# Designing an antibody against NEQ147

The target is NEQ147, from the DPANN group: MMNKQIKMIIKIKTHKRREIIDITDLVRENIKIRDGILFLFIPHTTTAITINEYEPNLIEDFYNLFERIMPTDYPYKHNLIDNNADAHLLASLFGHSIFIPVENNDLQLGTWQRVLFLEFDGPRERKIIIKHL

The starting antibody Fv, numbered sequentially along each chain: VH: EVQLQESGPSLVKPSQTLSLTCSVTGVSITSGYWNWIRKFPGNKFEYMGYIDHEGDTYYNPSLKSRISFTRDTSKNQFYLKLNSVTTEDTATYYCAINLLIIWGAGTTVTVSS VL: DVVMTQSPVSLPVSLGDQASISCRSSQSLEKGGRPASVHWFLQKPGQSPKLLIYKVKFRYSGVPDRFSGSGSGTDFTFKISRVEAEDLGVYFCFQYTRSSRTFGGGTKLEIK

Computed backbone of the complex, before any changes:
Amino acid sequence: MMNKQIKMIIKIKTHKRREIIDITDLVRENIKIRDGILFLFIPHTTTAITINEYEPNLIEDFYNLFERIMPTDYPYKHNLIDNNADAHLLASLFGHSIFIPVENNDLQLGTWQRVLFLEFDGPRERKIIIKHL
Amino acid sequence: EVQLQESGPSLVKPSQTLSLTCSVTGVSITSGYWNWIRKFPGNKFEYMGYIDHEGDTYYNPSLKSRISFTRDTSKNQFYLKLNSVTTEDTATYYCAINLLIIWGAGTTVTVSS
Amino acid sequence: DVVMTQSPVSLPVSLGDQASISCRSSQSLEKGGRPASVHWFLQKPGQSPKLLIYKVKFRYSGVPDRFSGSGSGTDFTFKISRVEAEDLGVYFCFQYTRSSRTFGGGTKLEIK
Repeated sequence: MMNKQIKMIIKIKTHKRREIIDITDLVRENIKIRDGILFLFIPHTTTAITINEYEPNLIEDFYNLFERIMPTDYPYKHNLIDNNADAHLLASLFGHSIFIPVENNDLQLGTWQRVLFLEFDGPRERKIIIKHL
Repeated sequence: EVQLQESGPSLVKPSQTLSLTCSVTGVSITSGYWNWIRKFPGNKFEYMGYIDHEGDTYYNPSLKSRISFTRDTSKNQFYLKLNSVTTEDTATYYCAINLLIIWGAGTTVTVSS
Repeated sequence: DVVMTQSPVSLPVSLGDQASISCRSSQSLEKGGRPASVHWFLQKPGQSPKLLIYKVKFRYSGVPDRFSGSGSGTDFTFKISRVEAEDLGVYFCFQYTRSSRTFGGGTKLEIK
């Protein structure tokens, strides 16, 4: 029974078109192994997940970065299909998955590391897949 | 070249179901968004909804209780059903791709007893 | 639902005139930080609509540069710098958000 992988799906709601959410505590509440690896996967084309500091000025710098590298005011060709090309491109740049080591039921994050959920095309209900390896 | 063509009855009696077909050439309906729009007498357009590349649907809330979209990817066609029609459903019906970038020719449907 | 109020209803012009058409939305189309999505179409008699301007200001492929769009918030404008005979017909604005997709009432561009 101990070689069974545990898969969980967590739902969160986002409230703005572009939004950075610290999900570290939500992830901690869903650890089901003592030791191993937590795999987080975002099954959406317009969101991403990363690890960084959650500090208000740095978060503002992130929003400024998003607009500088993927401006909303640009004639993206995908915008003839759906008005969210910038969101797709940002999601691909930041990535859809991470691995975090777990020891003693605890995420092995550094002192300043938080798990950040990046919404690029909200508001929406979003899924986070957690696998315990 | 992408082309869309609507087909179906030109006359439908009140309380019946209106069924229309959009036939697509030049691109597969397994990609993009596939829309229905109608234009009433008096030149007022109403967006009706879409069916997307995975078969998921969006319906205008004003029509949600009466409308359904389906598709047949082997025929490269998508379909409109509108139940319980009234004379207020008399319109020219169009299909269109994606964010309405290319439209079909339109088909006029009259609801009359 | 978002109401698009388009004016004027009729716009008589002489060839070579400038033309300006307005659409106003009942609420901001940039809510929640989302960029406005307003399209402009031309429908000539007996034809289906053709896209001219997408996402407020971008000309669709093959659309001449005498056509332009602008605006933000609730106020959006479509302009023709010099009207040609092929430009006559009915112009419509169209907006979409997650919860609403609506057309303006149309503007008939016609010869004086």

Every structure and every effect on binding here comes from computation, not experiment.

## Tryptophan in place of light-chain Pro35

Problem: What does a much larger ring do in CDR-L1?

Solution: The substitution is predicted to impair binding. Proline rests against the target's Arg17 and Thr72, while the tryptophan candidate has no reliable modelled pose. Added bulk or lost loop rigidity could be responsible.

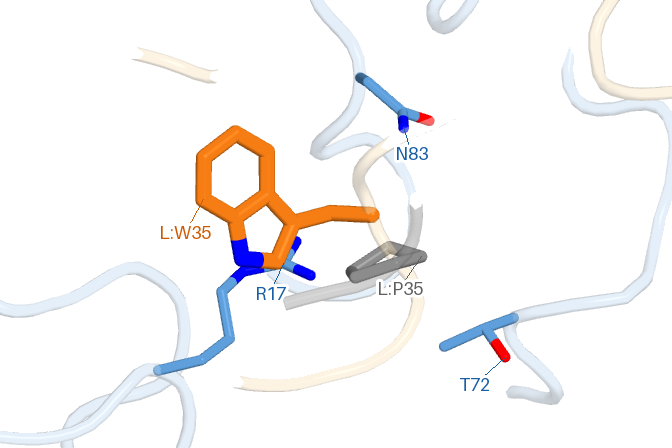
Tryptophan (orange) in place of light-chain Pro35 (gray), with target Arg17, Thr72 and Asn83 (blue). Throughout, dashed lines are the polar contacts of just the one model drawn; a bond that most other predictions lack is treated as absent in the text.

## Phenylalanine in place of heavy-chain Leu99, asparagine in place of light-chain Arg98

Problem: What happens when both CDR3 loops change?

Solution: The pair is expected to hurt badly. Leu99 packs against target Leu80, Ile81 and Asp82, while Arg98 forms a salt bridge with target Asp121, which neutral asparagine cannot do. The complex becomes too uncertain to interpret, and neither substitution can be singled out.

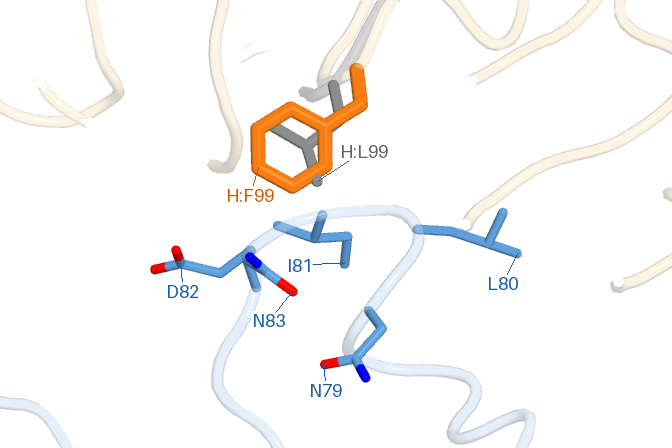
Phenylalanine in place of heavy-chain Leu99, with target Leu80, Ile81 and Asp82.

## Tyrosine in place of light-chain Gly32

Problem: What comes of adding an aromatic side chain to CDR-L1?

Solution: Predicted binding improves greatly. Tyrosine keeps glycine's backbone hydrogen bond with target Arg17 and adds packing against target Pro123, plausibly because flat aromatic faces suit proline rings. Light-chain Arg34 also gains a hydrogen bond to the backbone of target Asp121. This becomes the best design so far, and later candidates build on it.

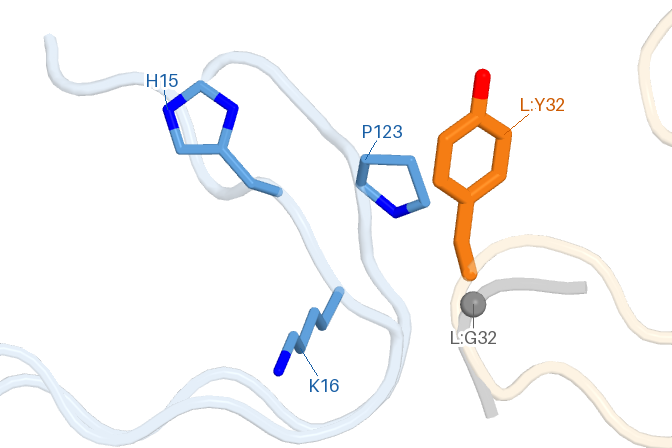
Tyrosine in place of light-chain Gly32, with target His15, Lys16 and Pro123.

## Histidine in place of heavy-chain Leu99

Problem: How does a polar ring fare in CDR-H3?

Solution: It is expected to hurt. Histidine still meets target Asp82 but gives up leucine's packing on Leu80 and Ile81 and its backbone hydrogen bond with Leu80. Heavy-chain Tyr33 also loses target Ile81, suggesting that the ring fits this hydrophobic patch poorly.

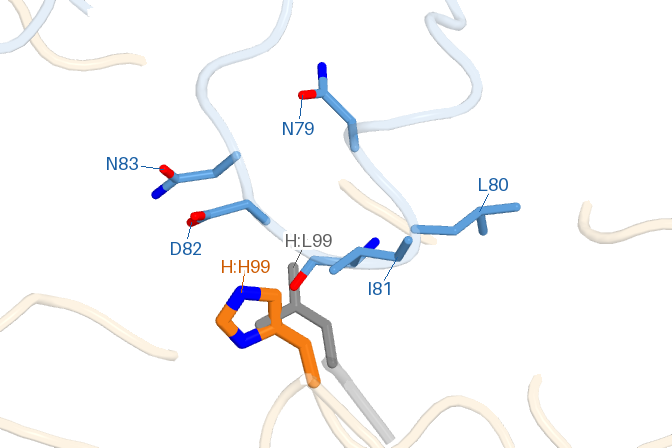
Histidine in place of heavy-chain Leu99, with target Leu80, Ile81 and Asp82.

## Asparagine in place of light-chain Tyr32

Problem: How does a small amide compare with the new ring?

Solution: Asparagine is predicted to impair binding. It keeps both the backbone hydrogen bond with target Arg17 and the packing on Pro123, so the contacts alone do not explain the decline. Tyrosine's broader surface may cover the proline better.

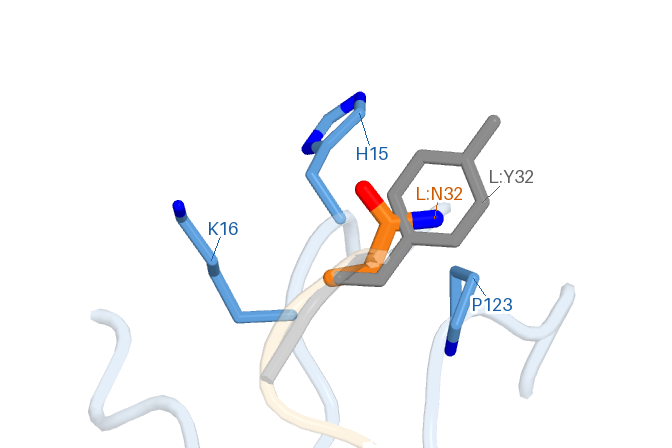
Asparagine in place of light-chain Tyr32, with target His15, Lys16 and Pro123.

## Proline in place of heavy-chain Ile101, asparagine in place of light-chain Tyr32

Problem: What if that asparagine comes with a proline in CDR-H3?

Solution: Predicted binding again falls below the best design so far. Isoleucine packs against target Leu80, which proline only grazes, while asparagine retains tyrosine's contacts. Since asparagine alone is already unfavorable, proline's share is unclear.

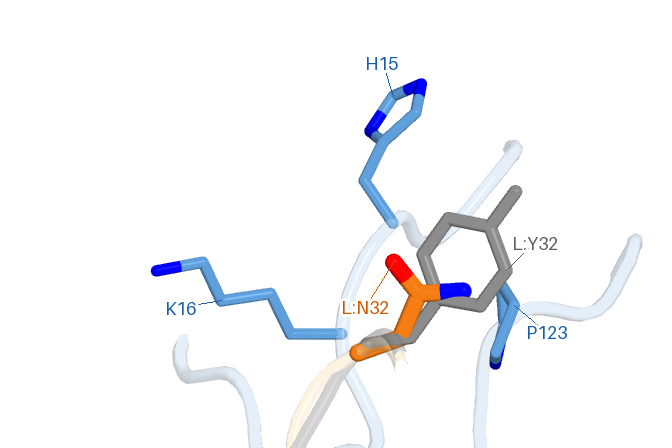
Asparagine in place of light-chain Tyr32 in the paired candidate, with target His15, Lys16 and Pro123.

## Arginine in place of light-chain Tyr54

Problem: What does a positive charge do at this framework position bordering CDR-L2?

Solution: The substitution is expected to hurt. Arginine keeps tyrosine's contact with target Leu80 and also reaches Pro75, but neither offers a charged partner. In the light chain, Arg34 loses its hydrogen bond to the target's Asp121 backbone and Pro35 loses target Arg17, hinting at a shifted fit.

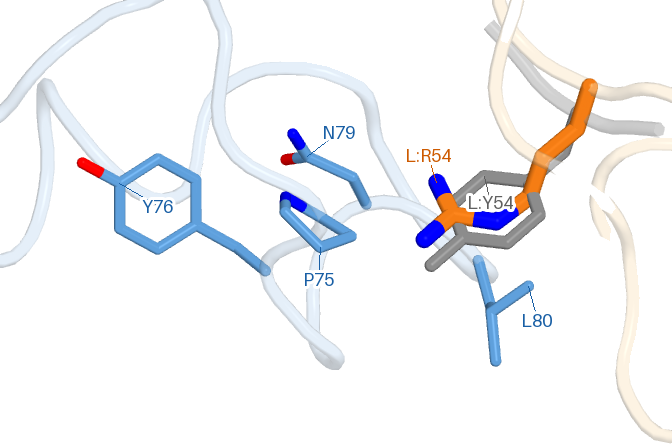
Arginine in place of light-chain Tyr54, with target Pro75, Tyr76 and Leu80.

## Glutamine in place of light-chain Ala36, isoleucine in place of light-chain Phe58

Problem: What follows from a longer side chain in CDR-L1 and a branched one in CDR-L2?

Solution: Together they are predicted to impair binding severely. Ala36 only brushes target Asn83, whereas Phe58 lies against target Asp73, Tyr74 and Pro75. No dependable pose emerges, so crowding by glutamine and loss of the aromatic face both remain possible causes.

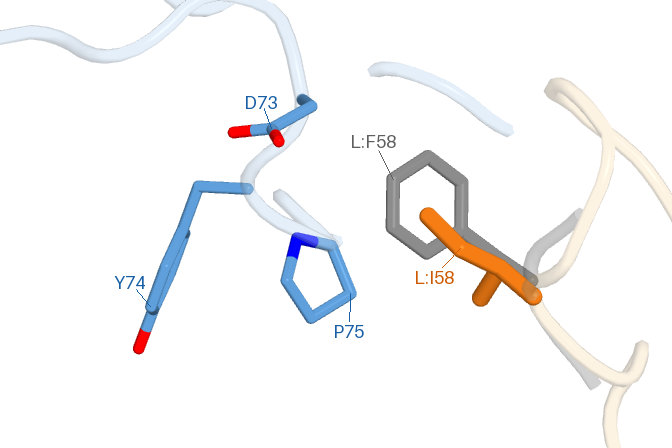
Isoleucine in place of light-chain Phe58, with target Asp73, Tyr74 and Pro75.

## Aspartate in place of heavy-chain Leu99

Problem: How does an acidic side chain fare in CDR-H3?

Solution: Aspartate is expected to hurt. Leucine's packing and backbone hydrogen bond give way to glancing contact with target Asn79 through Asp82, and new light-chain contacts do not compensate. A negative charge probably suits neither the hydrophobic Leu80 and Ile81 nor the acidic Asp82.

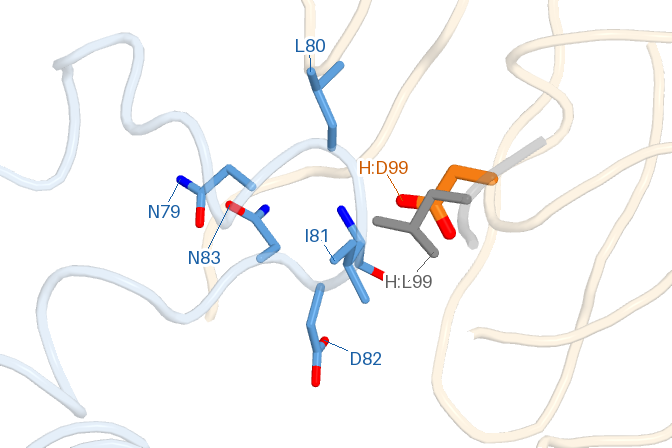
Aspartate in place of heavy-chain Leu99, with target Leu80, Ile81 and Asp82.

## Glycine in place of light-chain Tyr54

Problem: What if this framework side chain is removed altogether?

Solution: Predicted binding is greatly impaired. The packing against target Leu80 disappears, as does light-chain Arg34's hydrogen bond to the target's Asp121 backbone. Glycine probably leaves a gap and loosens the neighboring loop.

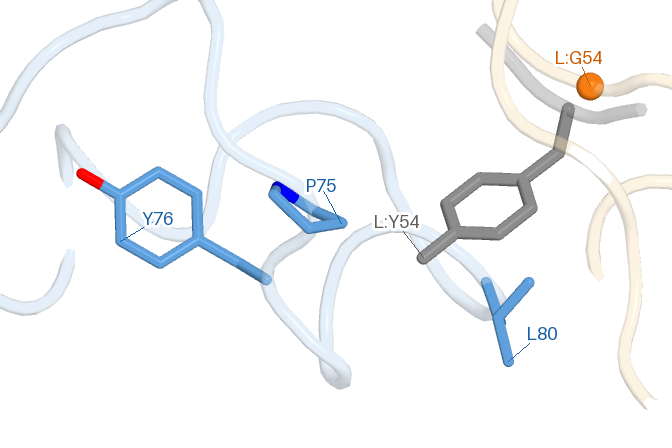
Glycine in place of light-chain Tyr54, with target Pro75, Tyr76 and Leu80.

## Isoleucine in place of light-chain Tyr54

Problem: How does an aliphatic side chain compare with the ring?

Solution: It is predicted to impair binding. Isoleucine packs on target Leu80 just as tyrosine does, so the contacts give no clear reason. The ring's shape may matter beyond simple hydrophobicity.

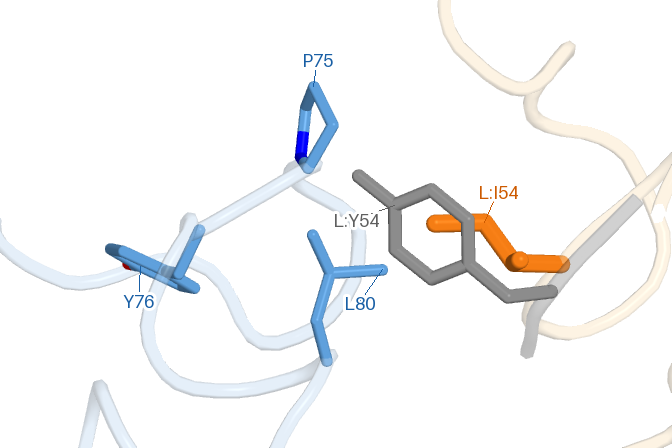
Isoleucine in place of light-chain Tyr54, with target Pro75, Tyr76 and Leu80.

## Lysine in place of light-chain Tyr54

Problem: What about a slender, positively charged side chain?

Solution: Lysine is expected to hurt considerably, and the antibody can no longer be placed with confidence. A flexible chain may be a poor substitute for a ring against target Leu80. Charge alone seems insufficient as an explanation, since arginine does less harm.

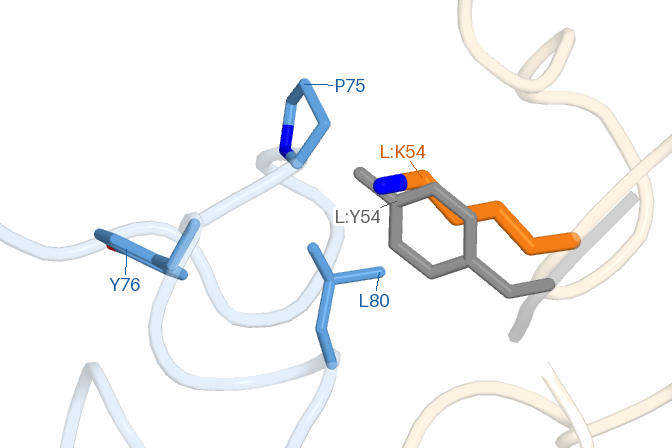
Lysine in place of light-chain Tyr54, with target Pro75, Tyr76 and Leu80.

## Tyrosine in place of heavy-chain Asn98, leucine in place of light-chain Tyr54

Problem: What if CDR-H3 gains a ring while the framework gives one up?

Solution: The prediction is sharply impaired binding. Asn98 and Tyr54 pack against target Ile81 and Leu80 respectively, and replacing both leaves no trustworthy pose. Leucine is suspect given the other results at position 54, but the new tyrosine could also crowd the site.

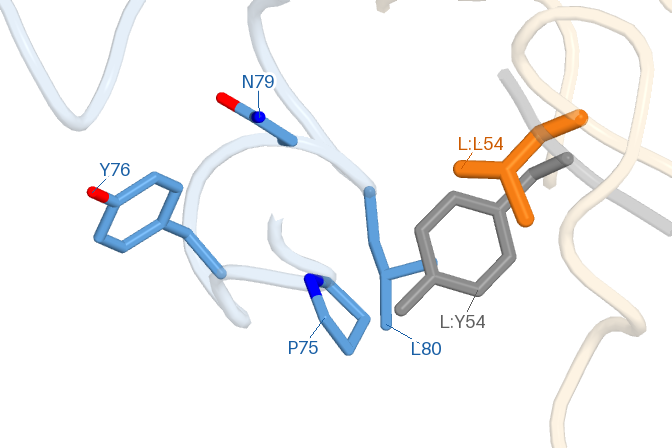
Leucine in place of light-chain Tyr54, with target Pro75, Asn79 and Leu80.

## Asparagine in place of heavy-chain His53, asparagine in place of light-chain Lys55

Problem: What does an amide in each CDR2 loop do?

Solution: The pair is expected to help. Position 53 has no lasting target contact before or after. At position 55, asparagine still packs on target Asn83 but trades lysine's hydrogen bonds to Asn83 and the Thr72 backbone for one to the Asn79 backbone. Heavy-chain Leu99 loses its backbone hydrogen bond with target Leu80.

A short, neutral side chain may fit better near Asn83, although neither substitution is tested alone. Both carry forward in the new best design so far.

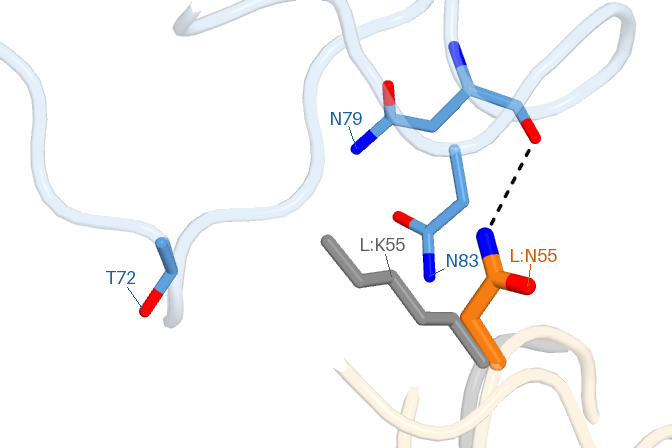
Asparagine in place of light-chain Lys55, with target Thr72, Asn79 and Asn83.

## Serine in place of heavy-chain Gly32

Problem: What does a small hydroxyl side chain do in CDR-H1?

Solution: Predicted binding is essentially unchanged. Neither residue makes steady contact with the target, which probably explains the indifference. Glycine stays.

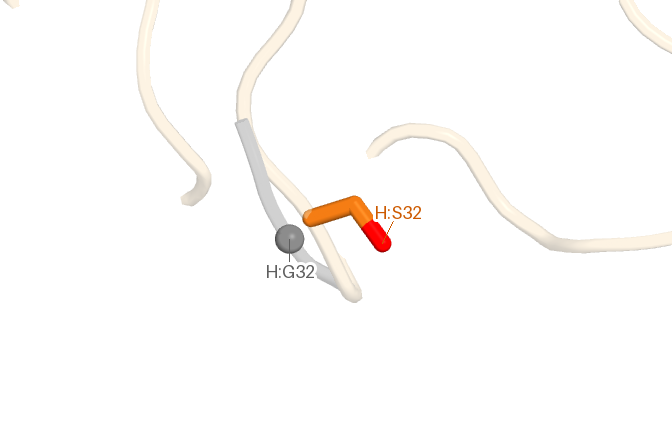
Serine in place of heavy-chain Gly32, with no target residue near enough to draw.

## Threonine in place of heavy-chain Asn98, phenylalanine in place of light-chain Tyr96

Problem: How do these modest changes to the CDR3 loops fare?

Solution: They are predicted to impair binding. Threonine preserves the packing on target Ile81, but phenylalanine loses tyrosine's hydrogen bond to the target's Asn83 backbone, and heavy-chain Ile101 loses target Leu80. The missing hydroxyl is a plausible cause, though threonine may contribute.

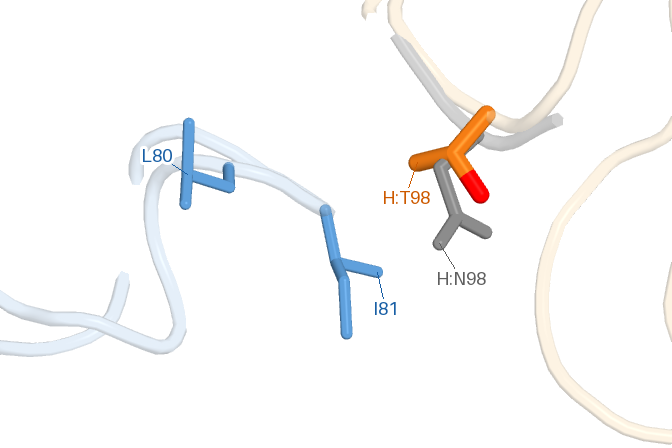
Threonine in place of heavy-chain Asn98, with target Leu80 and Ile81.

## The final design

The best design overall carries tyrosine in place of light-chain Gly32 and asparagine in place of both heavy-chain His53 and light-chain Lys55. It is predicted to bind far better than the start, with a confidently modelled interface.

Its sequence: VH: EVQLQESGPSLVKPSQTLSLTCSVTGVSITSGYWNWIRKFPGNKFEYMGYIDNEGDTYYNPSLKSRISFTRDTSKNQFYLKLNSVTTEDTATYYCAINLLIIWGAGTTVTVSS VL: DVVMTQSPVSLPVSLGDQASISCRSSQSLEKYGRPASVHWFLQKPGQSPKLLIYNVKFRYSGVPDRFSGSGSGTDFTFKISRVEAEDLGVYFCFQYTRSSRTFGGGTKLEIK

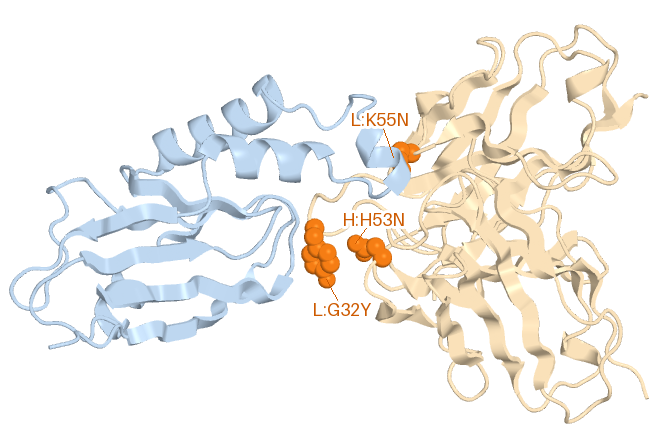
The final complex, with the target pale blue, the antibody pale orange and the changed side chains as orange spheres.

## What NEQ147 wants from a binder

The predictions favor close, largely hydrophobic packing around the target's helical Leu80 and Ile81, supplied by heavy-chain Tyr33, Asn98, Leu99 and Ile101 and light-chain Tyr54 and Tyr60. They also favor aromatic rings beside target prolines: light-chain Tyr32 at Pro123 and Phe58 at Pro75.

Polar contacts complete the modelled interface. Light-chain Ala36, Ser37 and Tyr96 hydrogen-bond to target Asn83, and Asn55 to the Asn79 backbone. Light-chain Arg34 and Arg98 pair their positive charges with target Asp121, as Lys57 does with Asp73, though these salt bridges are not tested individually.

The predictions argue against polar or charged replacements for heavy-chain Leu99, tryptophan at light-chain position 35, and shrinking light-chain Tyr32. Light-chain Tyr54 is best left alone: despite lying in the framework, it outperforms every replacement tried.